Biochemist: The target is a prevent-host-death family protein from Bifidobacterium.

Its sequence is: MTIFQASDLAAKRTEVLQAARDGKAVIRDPQGQGLVMLPENRLQNLEQYNQWSLHLERLRRIIASGRRPSIAELGELAWLRVFDNEDLESFCEDLSDQLIACSADEDYSQLEQMIKEWKVTAGQLEDPLRKRILLHNGVDPDDFDDAKPFMEQDNVQ

The starting nanobody, numbered sequentially along the chain, is: DVQLVESGGGLVQPGGSLRLSCAASGFTFSDYTMGWFRQAPGKEREFIGAINKDGGTTYYAVSEKGRFTISRDNSKNTLYLQMNSLRPEDTAVYYCAASSGRSIVRLIRSPDYWGQGTLVTVSS

Modelled complex:
């Protein structure tokens, strides 16, 4: 593995870029700190893998405990709240399969498509928590949809 | 051969009730997630609701507004849809559908089997 110096960014520009395209270019700054230049899609893939692997592990722990995840525990995955634990297990299985396949293929488009399909399906389903809150406050849940909750009520997906 | 045969459709006045049945044969009914869909004239087919294989979990579409109840009787290989407070907008062909496995999401997105449909007309 070739390690470049900061001056090589100017003097050996073509070699540095080719090393980056081939996987990564390792560059030492004047203080000896290691920096890397790598293809943008490779970094995005690593970030996607890390993010979704952490989601998968967290979801599996909650489901294994036998209780339903709270909205706070779901966080940015709060749209999954409409599903029971059997369907959340299916989501975890799909996610696990996609992480394996996408990592092997170095292409995360199928993971993104799988997530989109689950989100679309979630949007079609009645939200038990949203229904309970709205009925408690005297609001008819049918005046809202998942695409436009409290701000717009004139469209349905 | 797998068959899903809907029955119980017909003409009903607004505000009325109707119970649809879906008789299944050709597969182990208790291994399948079941659901109801409908297609109004000139519209795309839409999901109404689904029930898991042992009847313990039901899902309903937001659009049905709590007026419909799905149930199943695995001893009779029959899926049911109870429809109350019917409106002219509920006029459609109603289809039952089946999907193998545990995931209701697969039923919603891509059922394995479809019935032929039964017409429900809500008109004054």
């Amino acid at each position: 593995m070739t390690i470049f110096q900061a001056s090589d960014l100017a003097a050996k520009r073509t070699e540095v870029l080719q090393a980056a395209r081939d996987g990564k270019a390792v560059i030492r700054d004047p203080q000896g700190q290691g920096l890397v230049m790598l293809p943008e899609n490779r970094l995005q893939n690593l970030e996607q893998y890390n993010q979704w692997s952490l989601h998968l592990e967290r979801l599996r722990r909650i489901i294994a405990s036998g209780r339903r995840p709270s909205i706070a525990e779901l966080g940015e995955l709060a749209w999954l709240r409409v599903f029971d634990n059997e369907d959340l297990e299916s989501f975890c299985e799909d996610l696990s399969d996609q992480l394996i396949a996408c990592s092997a293929d170095e292409d995360y488009s199928q993971l993104e498509q799988m997530i989109k399909e689950w989100k679309v399906t979630a949007g079609q389903l009645e939200d038990p928590l949203r229904k309970r809150i709205l009925l408690h406050n005297g609001v008819d849940p049918d005046d809202f949809d998942d695409a436009k909750p409290f701000m717009e009520q004139d469209n349905v997906q | 051969d797998v068959q899903l045969v809907e029955s119980g459709g017909g003409l009903v006045q607004p505000g009325g009730s109707l119970r649809l049945s879906c008789a299944a044969s050709g597969f182990t009914f208790s291994d399948y997630t079941m659901g109801w869909f409908r297609q109004a004239p000139g519209k795309e087919r839409e999901f109404i609701g689904a029930i898991n294989k042992d009847g313990g979990t039901t899902y309903y579409a937001v659009s049905e507004k709590g007026r419909f109840t799905i149930s199943r009787d695995n001893s009779k290989n029959t899926l049911y849809l109870q429809m109350n407070s019917l409106r002219p907008e509920d006029t459609a062909v109603y289809y039952c559908a089946a999907s193998s496995g545990r995931s209701i999401v697969r039923l919603i997105r891509s059922p394995d089997y479809w019935g032929q449909g039964t017409l429900v007309t809500v008109s004054s």

All structures and binding changes here are computed predictions, unconfirmed by measurement.

Is binding preserved in the nanobody's I104Y variant?

Structural biologist: No, predicted binding is greatly reduced. I104, in CDR3, hydrogen-bonds through its backbone to target D87, and with tyrosine the nanobody cannot be placed reliably. A backbone bond doesn't require isoleucine, so the bulky ring may be the problem. The starting sequence remains the working design.

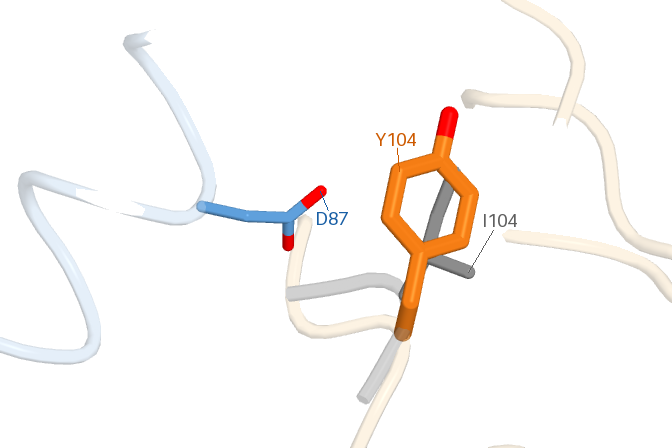
I104Y is overlaid on the earlier pose near target D87, with the old side chain gray, the new one orange and target residues blue. These views use one predicted model apiece and draw its polar contacts as dashes; the text counts only contacts that most of the models share.

Biochemist: Is R102Y a favourable replacement?

Structural biologist: No, it is predicted to be unfavourable. R102 in CDR3 rests against target E86 and forms a salt bridge with E89, whereas the variant has no dependable pose. Removing a positive charge beside these helical glutamates probably costs attraction, so arginine stays.

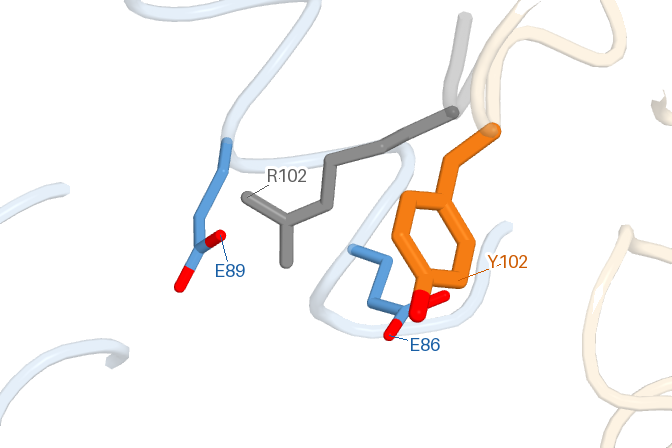
R102Y is overlaid on the earlier pose beside target E86 and E89.

Biochemist: If Y59T were the only difference from the working design, would binding remain the same?

Structural biologist: No, it is expected to decrease. Y59 in CDR2 lies against target F83, D87 and L125, and hydrogen-bonds to D87 and to both the side chain and backbone of D84. The variant's placement is uncertain, but threonine is probably too short to reach those partners. It is set aside.

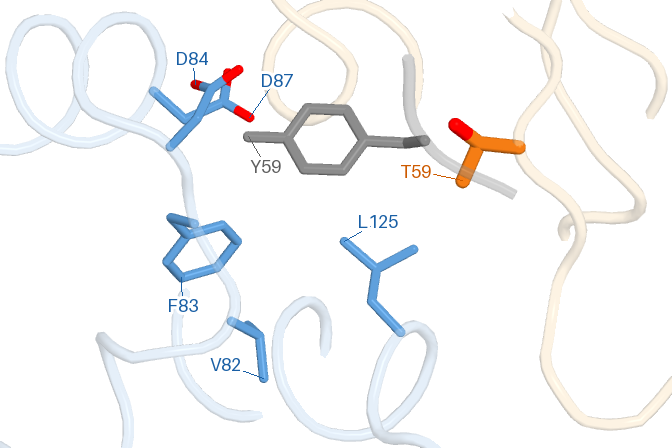
Y59T is shown with target V82, F83, D84, D87 and L125.

Biochemist: Would you classify V105F as affinity-enhancing, affinity-reducing or neutral?

Structural biologist: Affinity-enhancing, by prediction. Valine at this CDR3 position contacts target F83, W118 and T121. In a shifted pose, phenylalanine lies against E117, W118 and T121, and its backbone hydrogen-bonds to D87. Binder S103 gains a hydrogen bond to target D87, and binder I104 settles against F83 and D87, although binder V62 leaves target L125. The ring plausibly covers this helical surface more fully. V105F enters the working design.

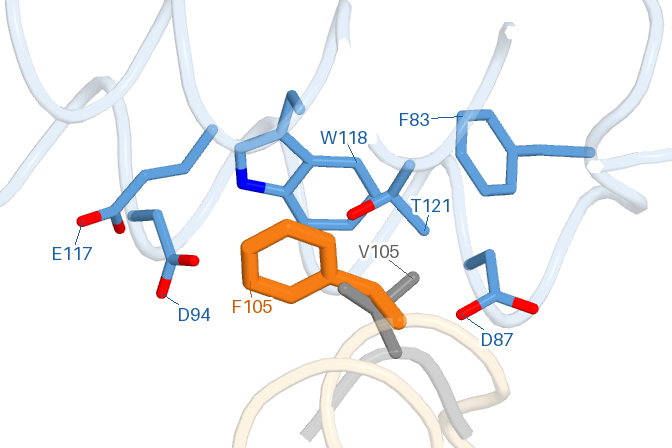
V105F is shown with target F83, D87, D94, E117, W118 and T121.

Biochemist: Is binding preserved with T57V?

Structural biologist: No, modelled binding falls sharply, and no reliable pose emerges. T57 in CDR2 only grazes target D84 in the working design, so its contacts don't explain so large a loss. Valine puts a methyl in place of a hydroxyl, which may be unwelcome beside a carboxylate. Threonine stays.

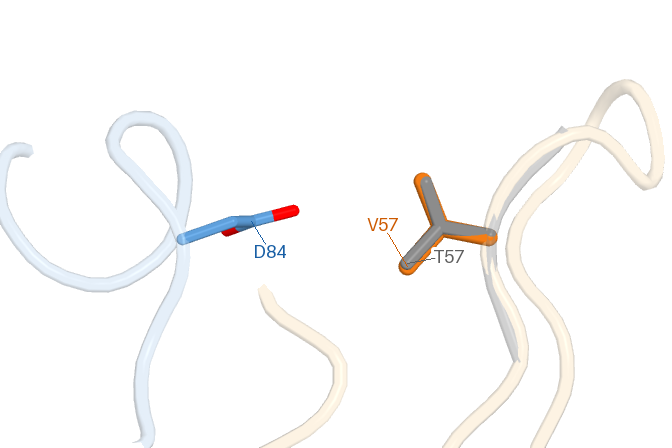
T57V is overlaid on the earlier pose beside target D84.

Biochemist: Could you say whether R106Y favours binding?

Structural biologist: Yes, it is predicted to. In CDR3, arginine's salt bridge with target D94 becomes a hydrogen bond from tyrosine, and the pose moves. Binder T57 now touches and hydrogen-bonds to target D84, binder S103 trades its bond to target D87 for close contact, and binder R102 loses target E86. Tyrosine may keep a polar link while letting the loops sit better. It is carried forward with F105.

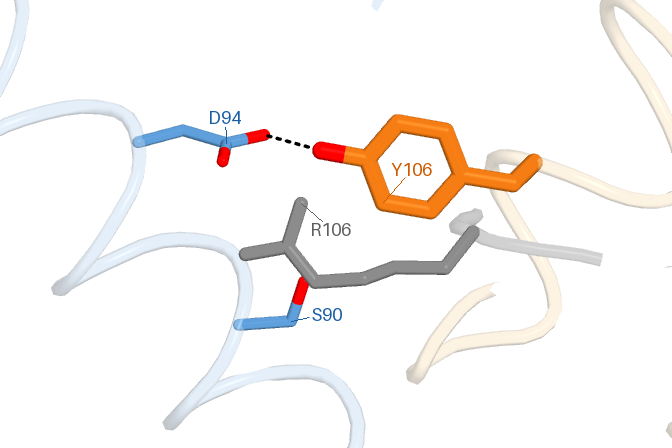
R106Y is shown with target S90 and D94.

Biochemist: With T58M as the only difference, would binding stay the same?

Structural biologist: Yes, computed binding is about the same. Neither residue at this CDR2 position makes a lasting target contact, which probably explains the tolerance. Binder T57 sits less snugly against target D84, with no evident cost. The working design keeps T58.

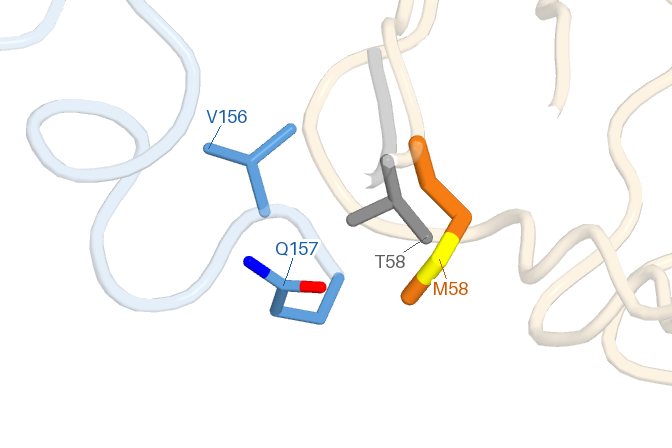
T58M is shown with target V156 and Q157.

Biochemist: Is Y106F affinity-enhancing, affinity-reducing or neutral?

Structural biologist: Affinity-reducing, in the prediction. Without the hydroxyl, the hydrogen bond to target D94 disappears, and the ring merely brushes S90 and D94. A new salt bridge between binder R109 and target E117 doesn't compensate. Since only the hydroxyl differs, it likely matters to tyrosine's advantage. Y106 stays.

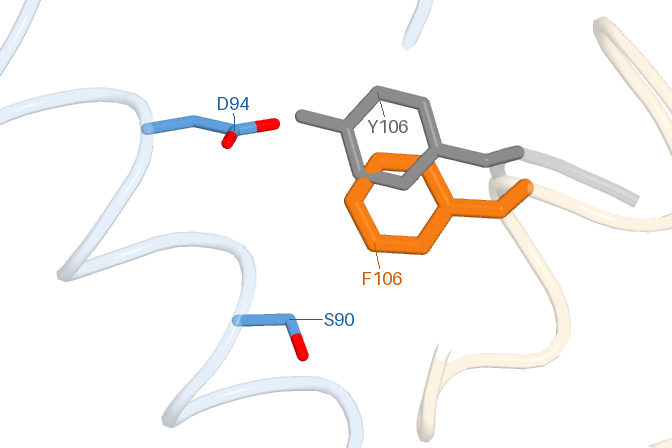
Y106F is shown with target S90 and D94.

Biochemist: Does the F105K variant preserve binding?

Structural biologist: No, predicted binding is reduced. Lysine keeps contact with target W118 and forms salt bridges with D94 and E117, but gives up the ring's fit against E117 and T121. As the pose shifts, binder Y59 meets target D87 and binder R109 pairs with target E117, while binder I108 leaves target T121 and L125. Extra charge pairs apparently cannot replace a ring here, even on an acidic surface. F105 stays.

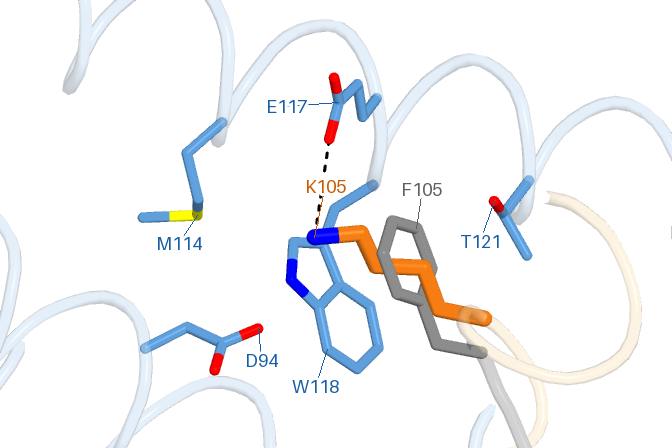
F105K is shown with target D94, M114, E117, W118 and T121.

Biochemist: Is I108V a favourable change?

Structural biologist: It is predicted to be neutral. Isoleucine at this CDR3 position touches target T121 and L125, while valine, one carbon smaller, reaches only T121. That suggests this residue's contact with L125 is dispensable. The working design retains I108.

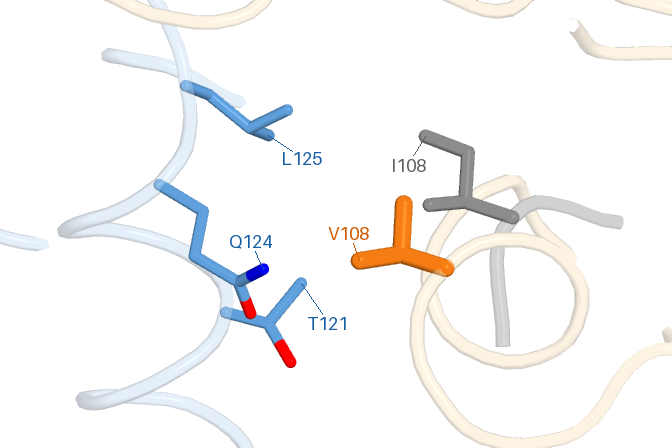
I108V is shown with target T121, Q124 and L125.

Biochemist: If I104H were the sole replacement, would binding be unchanged?

Structural biologist: No, it is expected to decrease. Histidine keeps the backbone hydrogen bond to target D87 and adds one from its side chain, but loses isoleucine's contact with F83. Binder S103 also bonds to target D87, while binder T57 loses its bond to target D84. Together with the tyrosine result, this suggests an aliphatic side chain fits better than a polar ring. I104 stays.

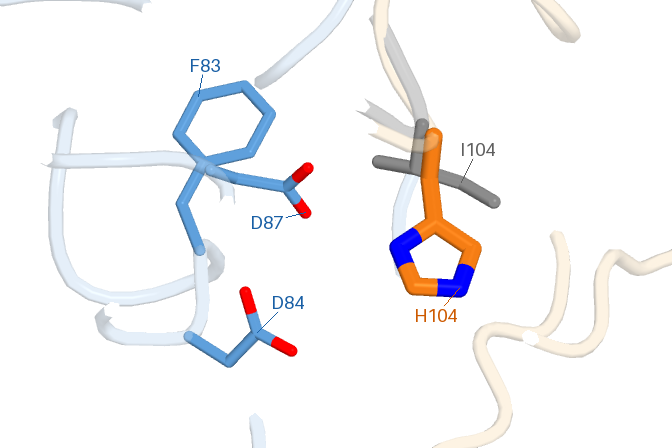
I104H is shown with target F83, D84 and D87.

Biochemist: How would you classify the effect of F105H on affinity?

Structural biologist: Neutral, as modelled. Like phenylalanine, histidine lies against target E117, W118 and T121, and it adds a hydrogen bond to T121. Binder R109 gains a salt bridge with target E117, and binder I108 loses target T121 and L125. Both of those changes also accompany lysine, which points to the flat ring as the useful feature. The working design keeps F105.

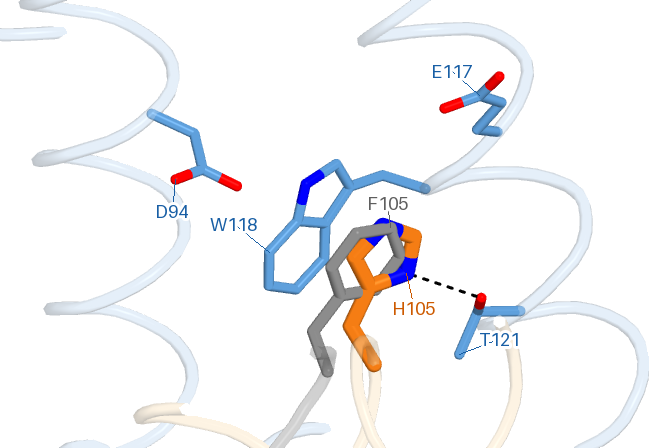
F105H is shown with target D94, E117, W118 and T121.

Biochemist: Is binding preserved in the R109F variant?

Structural biologist: No, computed binding is weaker. Either side chain at this CDR3 position rests against target E117, but the pose changes, separating binder V62's side chain from target Q124 and binder I108 from target L125. A flexible, positive residue may suit the glutamate better than a rigid, nonpolar one. R109 stays.

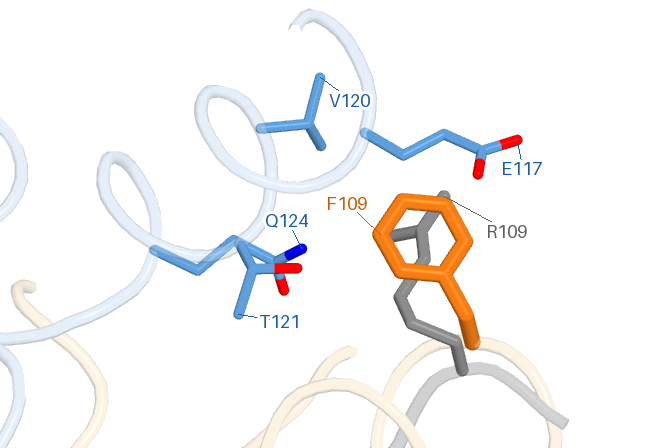
R109F is shown with target E117, V120, T121 and Q124.

Biochemist: Would Y59R be favourable for binding?

Structural biologist: Yes, the prediction is favourable. Tyrosine's hydrogen bonds to target D84 and D87 become salt bridges, and its contact with L125 goes. In the adjusted pose, binder S103 hydrogen-bonds to target D87 and binder Y106 meets target S90, while binder T57 loses target D84. Arginine's long reach and broad positive tip seem well matched to the paired aspartates. Y59R joins the working design.

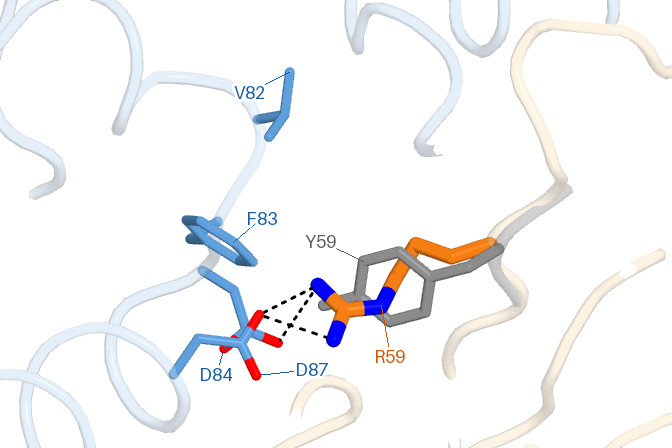
Y59R is shown with target V82, F83, D84 and D87, with the earlier binder overlaid on the variant's pose.

Biochemist: If R59I were the only difference, would binding remain the same?

Structural biologist: No, it is predicted to decrease. Isoleucine touches target L125 but forfeits the salt bridges with D84 and D87. The pose shifts, and binder I104 loses contact with target L125. As with threonine, a short, branched side chain probably cannot serve the aspartates. R59 stays.

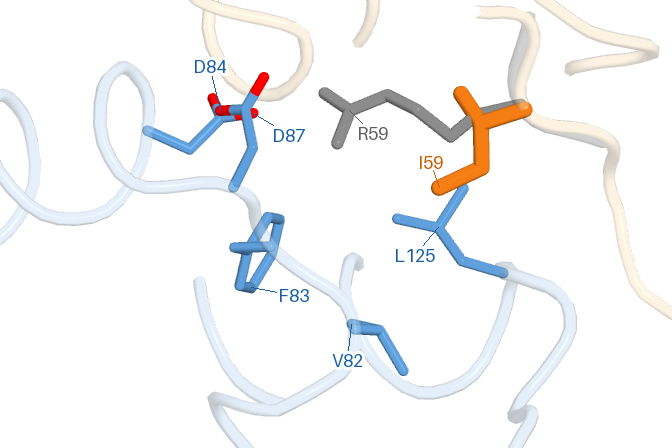
R59I is shown with target V82, F83, D84, D87 and L125.

Biochemist: Which design ranks best overall?

Structural biologist: The one carrying Y59R, V105F and R106Y. Its predicted binding is far better than the starting nanobody's, and its interface is modelled with confidence.

Its sequence is: DVQLVESGGGLVQPGGSLRLSCAASGFTFSDYTMGWFRQAPGKEREFIGAINKDGGTTRYAVSEKGRFTISRDNSKNTLYLQMNSLRPEDTAVYYCAASSGRSIFYLIRSPDYWGQGTLVTVSS

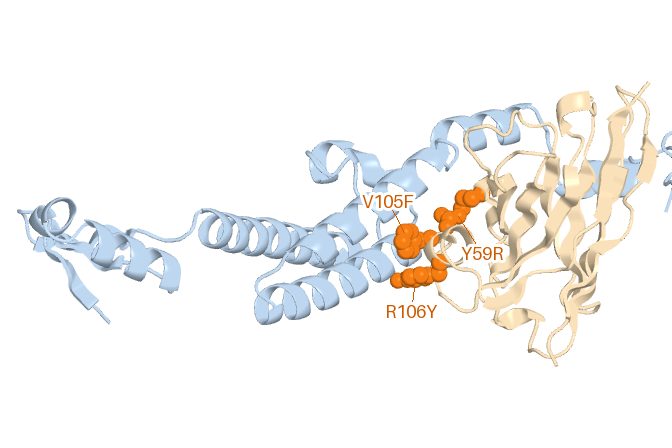
The whole final complex shows the target in pale blue and the binder in pale orange, with binder R59, F105 and Y106 as orange spheres.

Biochemist: What does this target want from a binder?

Structural biologist: The predictions favour positive charge in particular places: binder R59 at target D84 and D87, binder R102 at target E89 and E93, and binder R109 beside target E117. At binder positions 105 and 106, they prefer rings to the positive residues tried. Position 105 takes phenylalanine or histidine against target E117, W118 and T121, while 106 does best with tyrosine, whose hydroxyl reaches target D94.

Around these, binder S103 and the backbone of I104 hydrogen-bond to target D87. The framework contributes too, though no variant tests it: F47 touches target L125, and binder Y60 and V62 make backbone hydrogen bonds with target E126 and Q124.

On the binder, methionine at 58 and valine at 108 are tolerated without gain. The predictions argue against short, branched residues at 59, valine at 57, tyrosine or histidine at 104, and the aromatic replacements tried at 102 and 109. They favour matching each side chain's shape and chemistry to its own patch, since an added salt bridge or hydrogen bond may not repay a lost fit.